# Fitting a minibinder to a YCII-related protein

How does a protein grip a surface where a few nonpolar side chains lie among many charged ones? That is the problem posed by our target, a YCII-related domain-containing protein from Cyanophyceae. The site offers a leucine, an alanine and a proline to cover, but around them are acidic and basic groups that give up their water only at a cost.

Here is the target: MTVDWGLLTGRQGDKGKHQLPNTKHPTPKDKYQMPKYVLLGSYCEDVLEKRAPYRQAHLDGLAKQKESGVLITIGPTKDVTKVFGIYEADDEATVRQLIENDPYWQNGIWTEYSIQEWIQAI

And here is the starting design, a helical minibinder of 92 residues: SEERRRLLEELRRMAERLIEELKGMKGEERYKRFMKVLSEMMKLALKSGVDEEIFKRLQSILDRYGPMEGMEEFAKDFESGEVEELFEAALQ

Computed backbone of the complex, before any changes:
Amino acid sequence: MTVDWGLLTGRQGDKGKHQLPNTKHPTPKDKYQMPKYVLLGSYCEDVLEKRAPYRQAHLDGLAKQKESGVLITIGPTKDVTKVFGIYEADDEATVRQLIENDPYWQNGIWTEYSIQEWIQAI
Amino acid sequence: SEERRRLLEELRRMAERLIEELKGMKGEERYKRFMKVLSEMMKLALKSGVDEEIFKRLQSILDRYGPMEGMEEFAKDFESGEVEELFEAALQ
């Protein structure tokens, strides 16, 4: 679906419309809401023991991501079999890179994951 | 609660048996046995569901000794009796 964002800053042109001369309307940036993404992933077997060498580095990385604003929240299910998280970033690739740079992914603590764009209702 | 008390009694027995077992061990073997039994205690606390704080306290002990340098810290703390004190504090 094409959305007409022909506003102040003159960002990329509308699809299916003629490009207009420079305008002084507010840019799409003024009304842009950065997308949110949900992470769903799985932990390995024997996770409590296996994650032990990496948990401090993992938590430190998450703290930095939360401080920067890209990570909204994250945590495991109570049985520590799945991870759920919410991110706010310009695109899915940014979130994917954060996950794949995580020591839990790199050391097999997380064994699979998916990312989906998410709409916050409340 | 009665379920919480039963959990704590079982965890205390596991900790006591572990401490005694570890006295006959040393080095990497002792450290690995400690980490494995501690993780088993955490699984028991998690499955029970009766008290989230018990799990968190045990996780805190695991975090203390889980990093790469944790084996040396564990050896020092085990010999000094601090590991036993950590279990006693966690299993209140």
């Amino acid at each position: 679906m094409t959305v007409d964002w022909g506003l102040l800053t003159g960002r990329q042109g509308d699809k299916g419309k003629h490009q207009l001369p420079n305008t002084k309307h507010p840019t799409p940036k003024d009304k842009y809401q950065m997308p949110k993404y949900v992470l769903l992933g799985s932990y390995c077997e024997d996770v409590l023991e296996k994650r032990a060498p990496y948990r401090q580095a993992h938590l430190d990385g998450l703290a930095k991501q939360k401080e920067s604003g890209v990570l909204i929240t994250i945590g495991p299910t109570k049985d520590v079999t799945k991870v759920f998280g919410i991110y706010e970033a310009d695109d899915e690739a940014t979130v994917r890179q954060l996950i794949e740079n995580d020591p839990y992914w790199q050391n097999g603590i997380w064994t699979e994951y998916s990312i989906q764009e998410w709409i916050q209702a409340i | 609660s009665e379920e919480r008390r039963r959990l704590l009694e079982e965890l205390r027995r596991m900790a006591e048996r572990l401490i005694e077992e570890l006295k006959g061990m040393k080095g990497e073997e002792r450290y690995k046995r400690f980490m494995k039994v501690l993780s088993e205690m955490m699984k028991l606390a998690l499955k029970s569901g009766v008290d989230e704080e018990i799990f968190k306290r045990l996780q805190s002990i695991l975090d203390r000794y889980g990093p790469m340098e944790g084996m040396e810290e564990f050896a020092k703390d085990f010999e000094s009796g601090e590991v036993e004190e950590l279990f006693e504090a966690a299993l209140q």

All the structures and binding outcomes we discuss are computed; none is measured.

At the start, two binder helices meet the site. From helix 2, Ser39 rests against target Glu49, Met42 covers target Leu48, and Lys43 forms a salt bridge with target Asp46. From helix 3, Phe55 also meets Leu48, and Leu62 lies against target Ala52. Binder Gln59 hydrogen-bonds to target Arg51 and leans on target Arg55, which pairs with binder Asp63. We compare each variant with the best design so far, the baseline.

## 1. Leu46Ser

We begin in helix 2 with Leu46Ser, and predicted binding is greatly reduced. The leucine only grazes the target loop of Lys78, Asp79 and Val80, yet with serine the model cannot place the binder reliably. A small polar group probably gives up useful nonpolar surface, and it also favors a helix less.

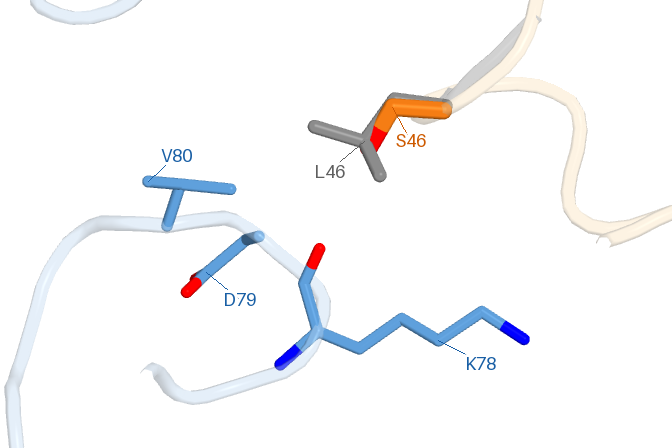
Leu46Ser, overlaid on the baseline pose near target Lys78, Asp79 and Val80, with the old side chain gray, the new one orange and target residues blue. Throughout, dashed lines are the polar contacts of just the one model drawn; the text counts only contacts that most of the models share.

## 2. Met35Ile

With Met35Ile, also in helix 2, the design is far more likely to bind, by the model. Methionine brushes target Ala52, while isoleucine brushes target Glu49. Such faint contacts do not explain the gain, though a shorter, less flexible side chain may help the helix settle. This variant becomes the baseline.

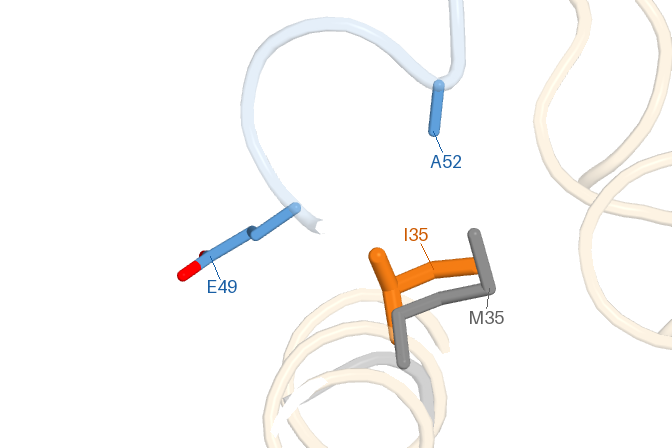
Met35Ile beside target Glu49 and Ala52.

## 3. Phe55Tyr and Ala89Glu

The pair Phe55Tyr and Ala89Glu is inferior by the score. In helix 3, tyrosine keeps the ring's contact with target Leu48 and adds a hydrogen bond to target Arg51. Binder position 89, in helix 5, has no lasting contact with the target either way. This variant alone cannot tell us which change is responsible.

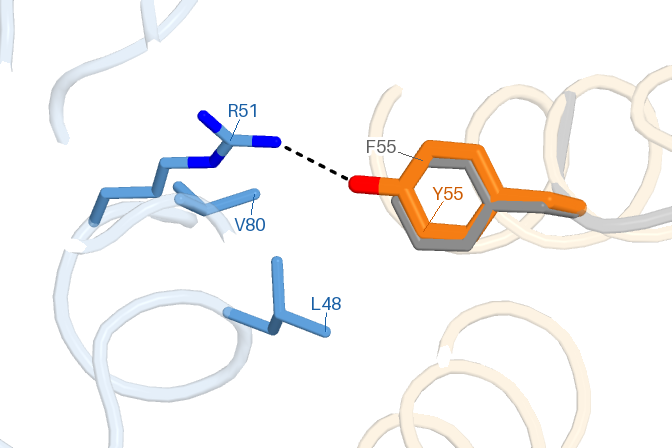
Phe55Tyr with target Leu48, Arg51 and Val80.

## 4. Gly66Ala and Pro67Ala

When Gly66Ala is combined with Pro67Ala, the modelled interface deteriorates sharply. The original residues end helix 3 and begin the next loop, both lightly touching target Ala52 and Pro53. With the alanines, no dependable pose emerges. Glycine and proline have unusual backbone preferences, so losing either could reshape this turn.

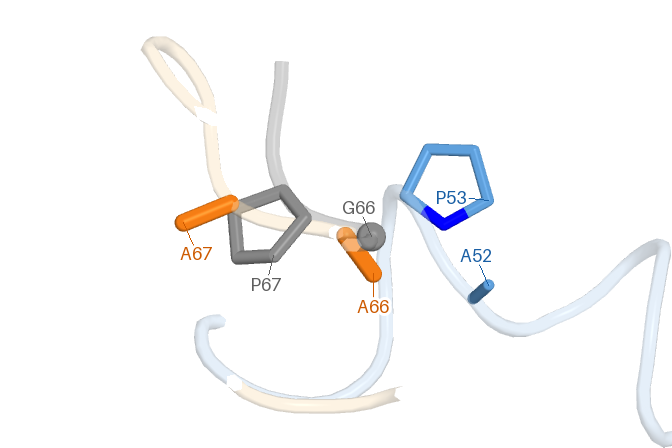
Gly66Ala and Pro67Ala, overlaid on the baseline pose near target Ala52 and Pro53.

## 5. Pro67Lys and Met68Lys

Pro67Lys with Met68Lys leaves predicted binding essentially unchanged. In the binder loop, Lys67 skims target Ala52 and Pro53 just as proline does. Lys68 trades methionine's slight touch on Pro53 for packing against target Tyr54, perhaps through its hydrocarbon stem. Proline is evidently replaceable in this pairing, but neither change is kept.

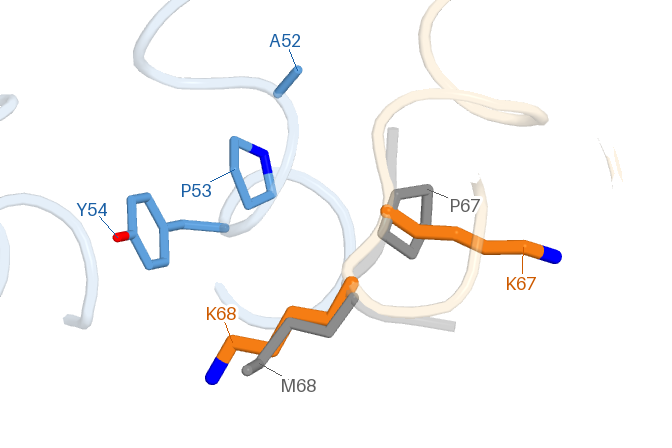
Pro67Lys and Met68Lys with target Ala52, Pro53 and Tyr54.

## 6. Phe55Tyr

Now Phe55Tyr comes alone, and the variant is predicted to bind more weakly. Tyrosine again hydrogen-bonds to target Arg51, but this time the packing on target Leu48 is lost, as is the salt bridge from binder Lys43 to target Asp46. Both tyrosine variants gain the bond and still fall behind, which suggests that it does not repay the cost of accommodating a hydroxyl.

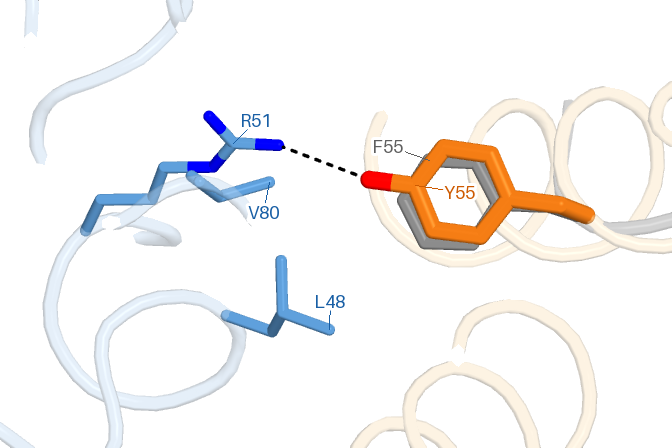
Phe55Tyr among target Leu48, Arg51 and Val80.

## 7. Leu62Phe

Leu62Phe, in helix 3, is far inferior by the score. Leucine sits against target Ala52, whereas the phenylalanine variant has no convincing placement. Alanine's methyl group lies close to its backbone, so a large, rigid ring here may hold the two helices apart.

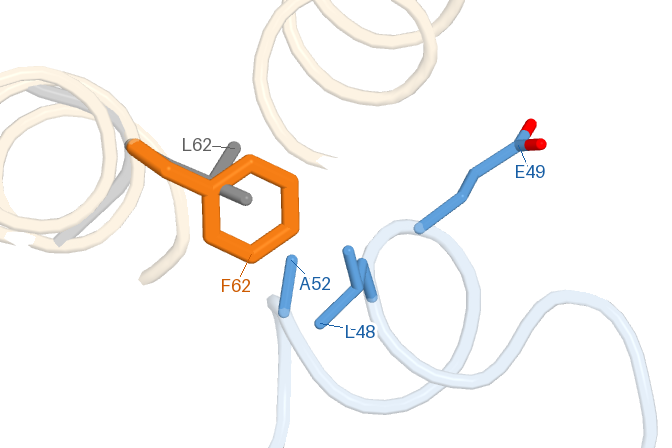
Leu62Phe, overlaid on the baseline pose near target Leu48, Glu49 and Ala52.

## 8. Leu46Ala

Back in helix 2, Leu46Ala makes the design much less likely to bind, by the model. In the current baseline, the leucine rests against target Asp79; with alanine, the arrangement of the complex becomes uncertain. Alanine is nonpolar and forms helices readily, so missing bulk is the likelier explanation for both this result and the one with serine.

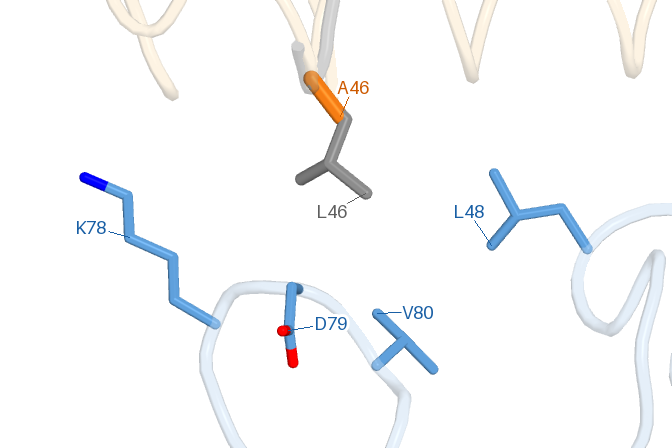
Leu46Ala, overlaid on the baseline pose near target Leu48, Lys78, Asp79 and Val80.

## 9. Leu46Thr

Predicted binding also falls steeply with Leu46Thr. Leucine's contact with target Asp79 gives way to a complex the model cannot resolve. Threonine is short, polar and branched near the backbone, and it probably cannot fill the space that leucine reaches.

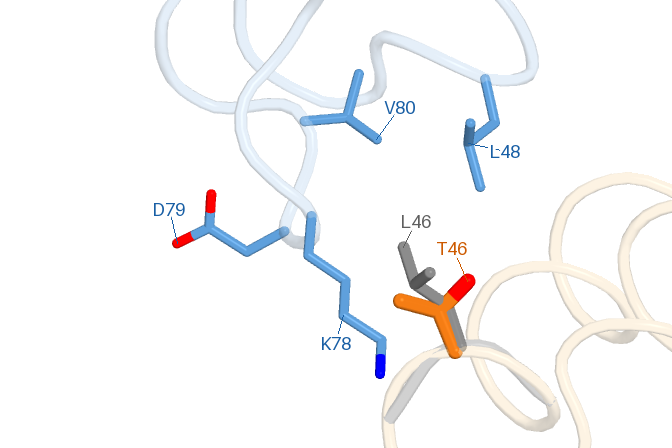
Leu46Thr on the baseline pose, with target Leu48, Lys78, Asp79 and Val80.

## 10. Leu46His and Gln59Ser

The variant carrying Leu46His and Gln59Ser is predicted to bind far more weakly. It replaces both the leucine against target Asp79 and the glutamine that engages target Arg51 and Arg55, and no reliable pose remains. Histidine is more polar than leucine and serine much shorter than glutamine, but we cannot separate their effects.

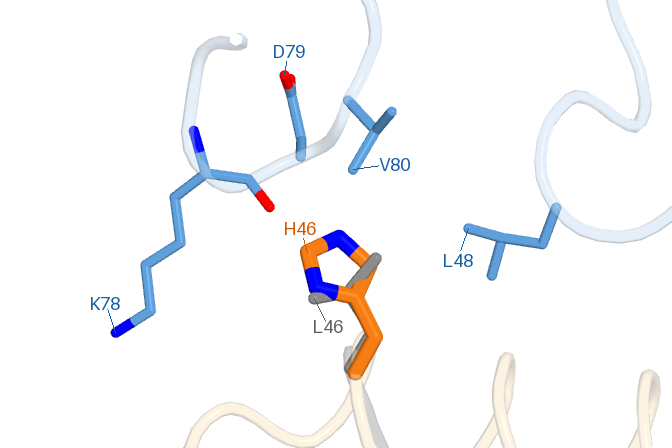
Leu46His, overlaid on the baseline pose beside target Leu48, Lys78, Asp79 and Val80.

## 11. Gly66Tyr

With Gly66Tyr, the modelled interface deteriorates severely. Glycine lets the end of helix 3 graze target Ala52 and Pro53, while tyrosine leaves the binder without a clear position. If a residue with no side chain already touches the target, there may be little room to add one.

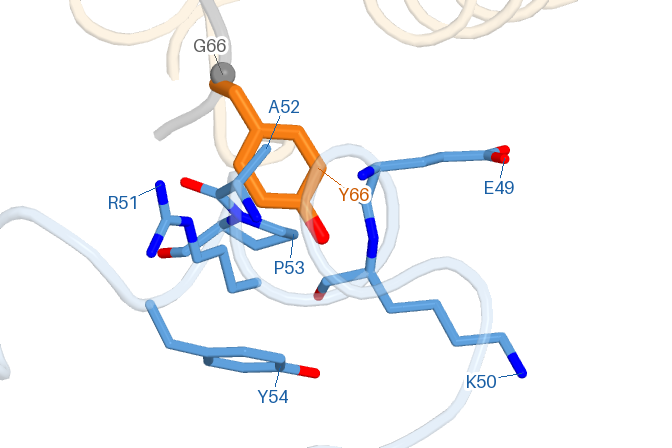
Gly66Tyr, overlaid on the baseline pose along target Glu49 through Tyr54.

## 12. Asp63Glu

Asp63Glu, in helix 3, greatly reduces predicted binding. Aspartate forms a salt bridge with target Arg55, and although glutamate keeps the charge, the model finds no trustworthy complex. The difference is a single methylene group, which suggests that the reach and geometry of the carboxylate matter.

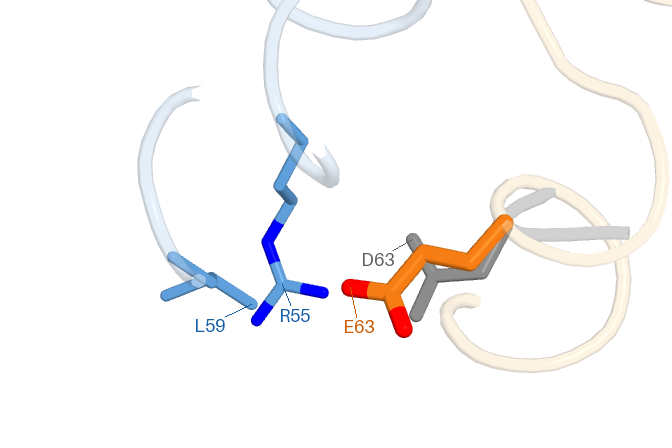
Asp63Glu on the baseline pose, near target Arg55 and Leu59.

## 13. Lys36Thr and Asp63Leu

Together, Lys36Thr and Asp63Leu give a design that is much inferior by the score. In the baseline, Lys36 of helix 2 lies along target Glu49 and pairs with its charge, while Asp63 pairs with target Arg55. Neither replacement can form a salt bridge, and the binder has no settled placement. Either loss, or both, could be the cause.

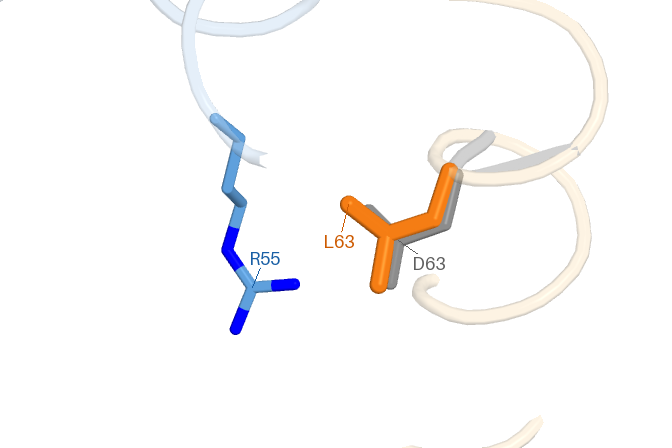
Asp63Leu, overlaid on the baseline pose beside target Arg55.

## 14. Pro67Phe

By the model, Pro67Phe is far less likely to bind. The loop proline lightly touches target Ala52 and Pro53; with phenylalanine, no pose is well supported. Since lysine is tolerated here alongside Lys68, the trouble may be the bulky ring more than the absence of proline.

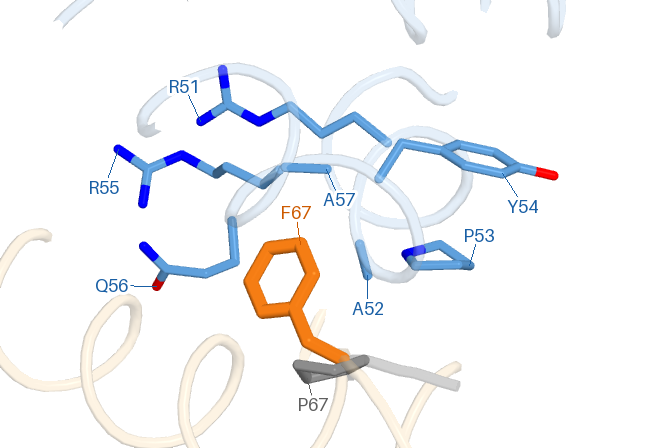
Pro67Phe on the baseline pose, with target Arg51 through Ala57.

## 15. Met68Pro and Gly70Asn

With Met68Pro and Gly70Asn in the same loop, the design is predicted to bind more tightly. Where methionine only skims target Pro53, the new proline nestles against it. Binder position 70 makes no persistent target contact before or after. Proline may supply both a compact nonpolar surface and a stiffer loop, but an indirect contribution from asparagine remains possible. Both changes join Ile35 in the baseline.

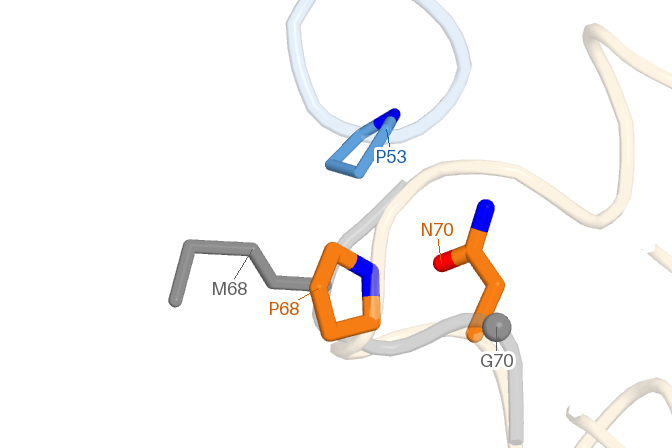
Met68Pro and Gly70Asn with target Pro53.

## 16. Ile35Met and Pro68Met

Ile35Met and Pro68Met restore two starting residues, and predicted binding is sharply reduced. In the baseline, Ile35 brushes target Glu49 and Ala52 while Pro68 rests on target Pro53. With the methionines, the model no longer positions the binder reliably. Asn70 is still present, so it cannot sustain the gains alone.

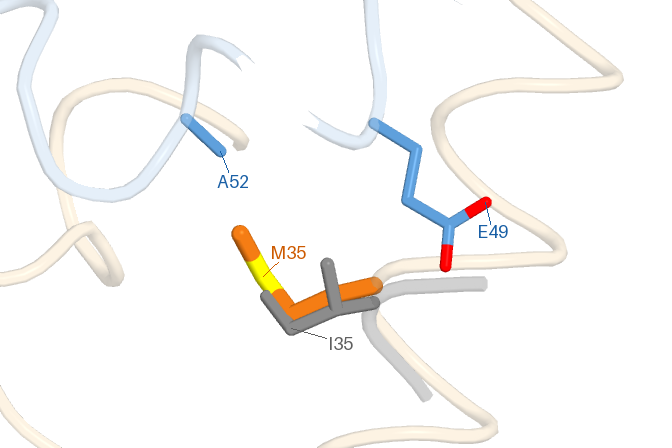
Ile35Met near target Glu49 and Ala52.

## 17. Gly66Leu

Gly66Leu is far inferior by the score. Glycine's light contact with target Ala52 and Pro53 again gives way to an uncertain complex. Leucine, tyrosine and, in a paired change, alanine all fare badly here. That fits either a tight space or a backbone shape best suited to glycine.

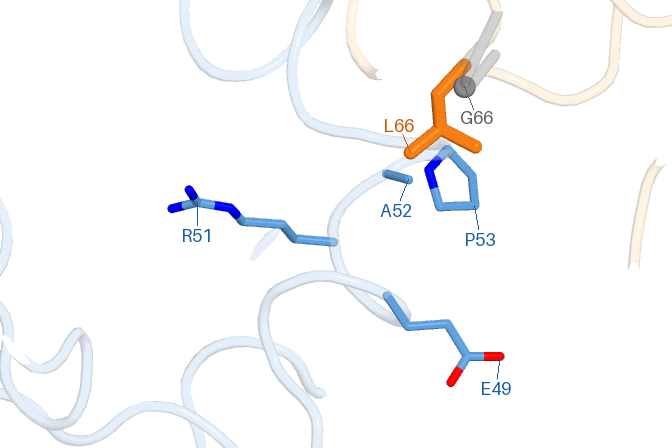
Gly66Leu, overlaid on the baseline pose near target Glu49, Arg51, Ala52 and Pro53.

## 18. Leu46Val and Pro68Ile

Under Leu46Val and Pro68Ile, the modelled interface deteriorates. Leucine's packing against target Asp79 dwindles to valine's glancing contact with target Lys78 and Asp79. In the binder loop, isoleucine loses proline's hold on target Pro53 and finds no steady replacement. Both contacts thin out, so either change may contribute.

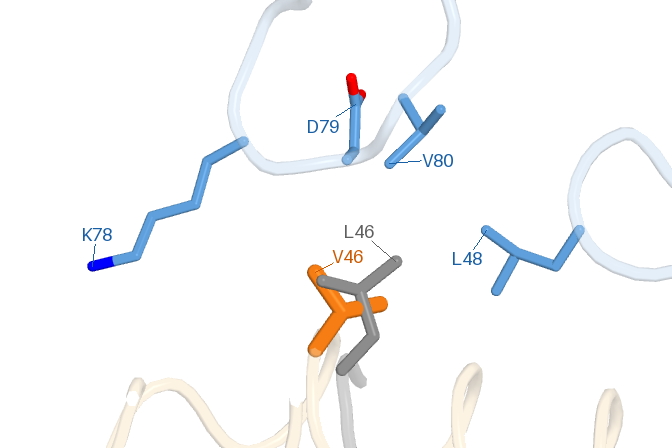
Leu46Val with target Leu48, Lys78, Asp79 and Val80.

## 19. Lys26Ser and Ser39Ala

With Lys26Ser and Ser39Ala, predicted binding stays about the same. Binder position 26 lies in a loop, without sustained target contact in either form. In helix 2, alanine sits against target Leu48 and Glu49 as serine does, suggesting that the hydroxyl is dispensable. The baseline stays as it is.

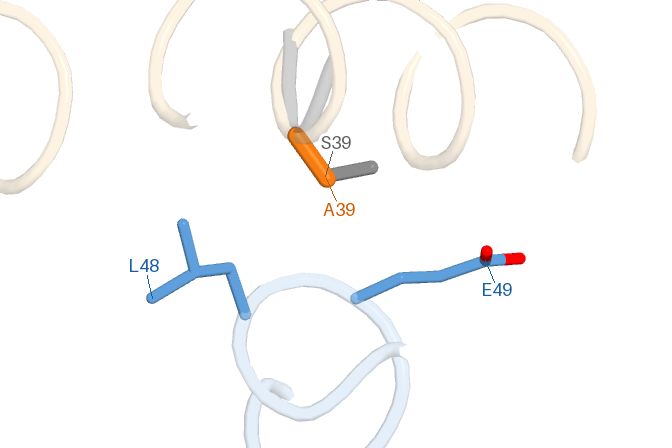
Ser39Ala beside target Leu48 and Glu49.

## What this target asks of a binder

The best design overall is variant 15, which carries Met35Ile, Met68Pro and Gly70Asn. Its interface is confidently predicted, and by the model it is far more likely to bind than the starting design.

Its sequence is: SEERRRLLEELRRMAERLIEELKGMKGEERYKRFIKVLSEMMKLALKSGVDEEIFKRLQSILDRYGPPENMEEFAKDFESGEVEELFEAALQ

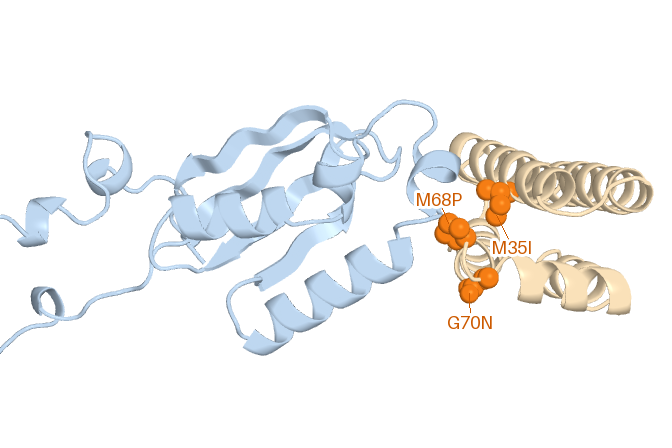
The whole final complex, with the target pale blue, the binder pale orange and the side chains from Met35Ile, Met68Pro and Gly70Asn as orange spheres.

The predictions favor nonpolar side chains of well-matched size on helices 2 and 3. Binder Met42 and Phe55 cover target Leu48, binder Leu62 meets target Ala52, and binder Leu46 reaches target Asp79. Isoleucine is preferred over methionine at binder position 35, and a small residue, serine or alanine, serves at 39.

Around that packing, the favored design gives the target's charges partners: binder Lys36 for Glu49, binder Gln59 for Arg51, and binder Asp63 for Arg55. Of these three binder residues, only Asp63 is tested alone. Where helix 3 ends, the predictions favor glycine at 66 and a proline at 68 against target Pro53, accompanied by Asn70.

They argue against shorter or more polar residues at binder position 46, a phenylalanine ring at 62 or 67, and added bulk at 66. Even modest substitutions deserve caution, because neither the extra hydrogen bond from tyrosine at 55 nor the conserved charge of glutamate at 63 is enough to maintain predicted binding.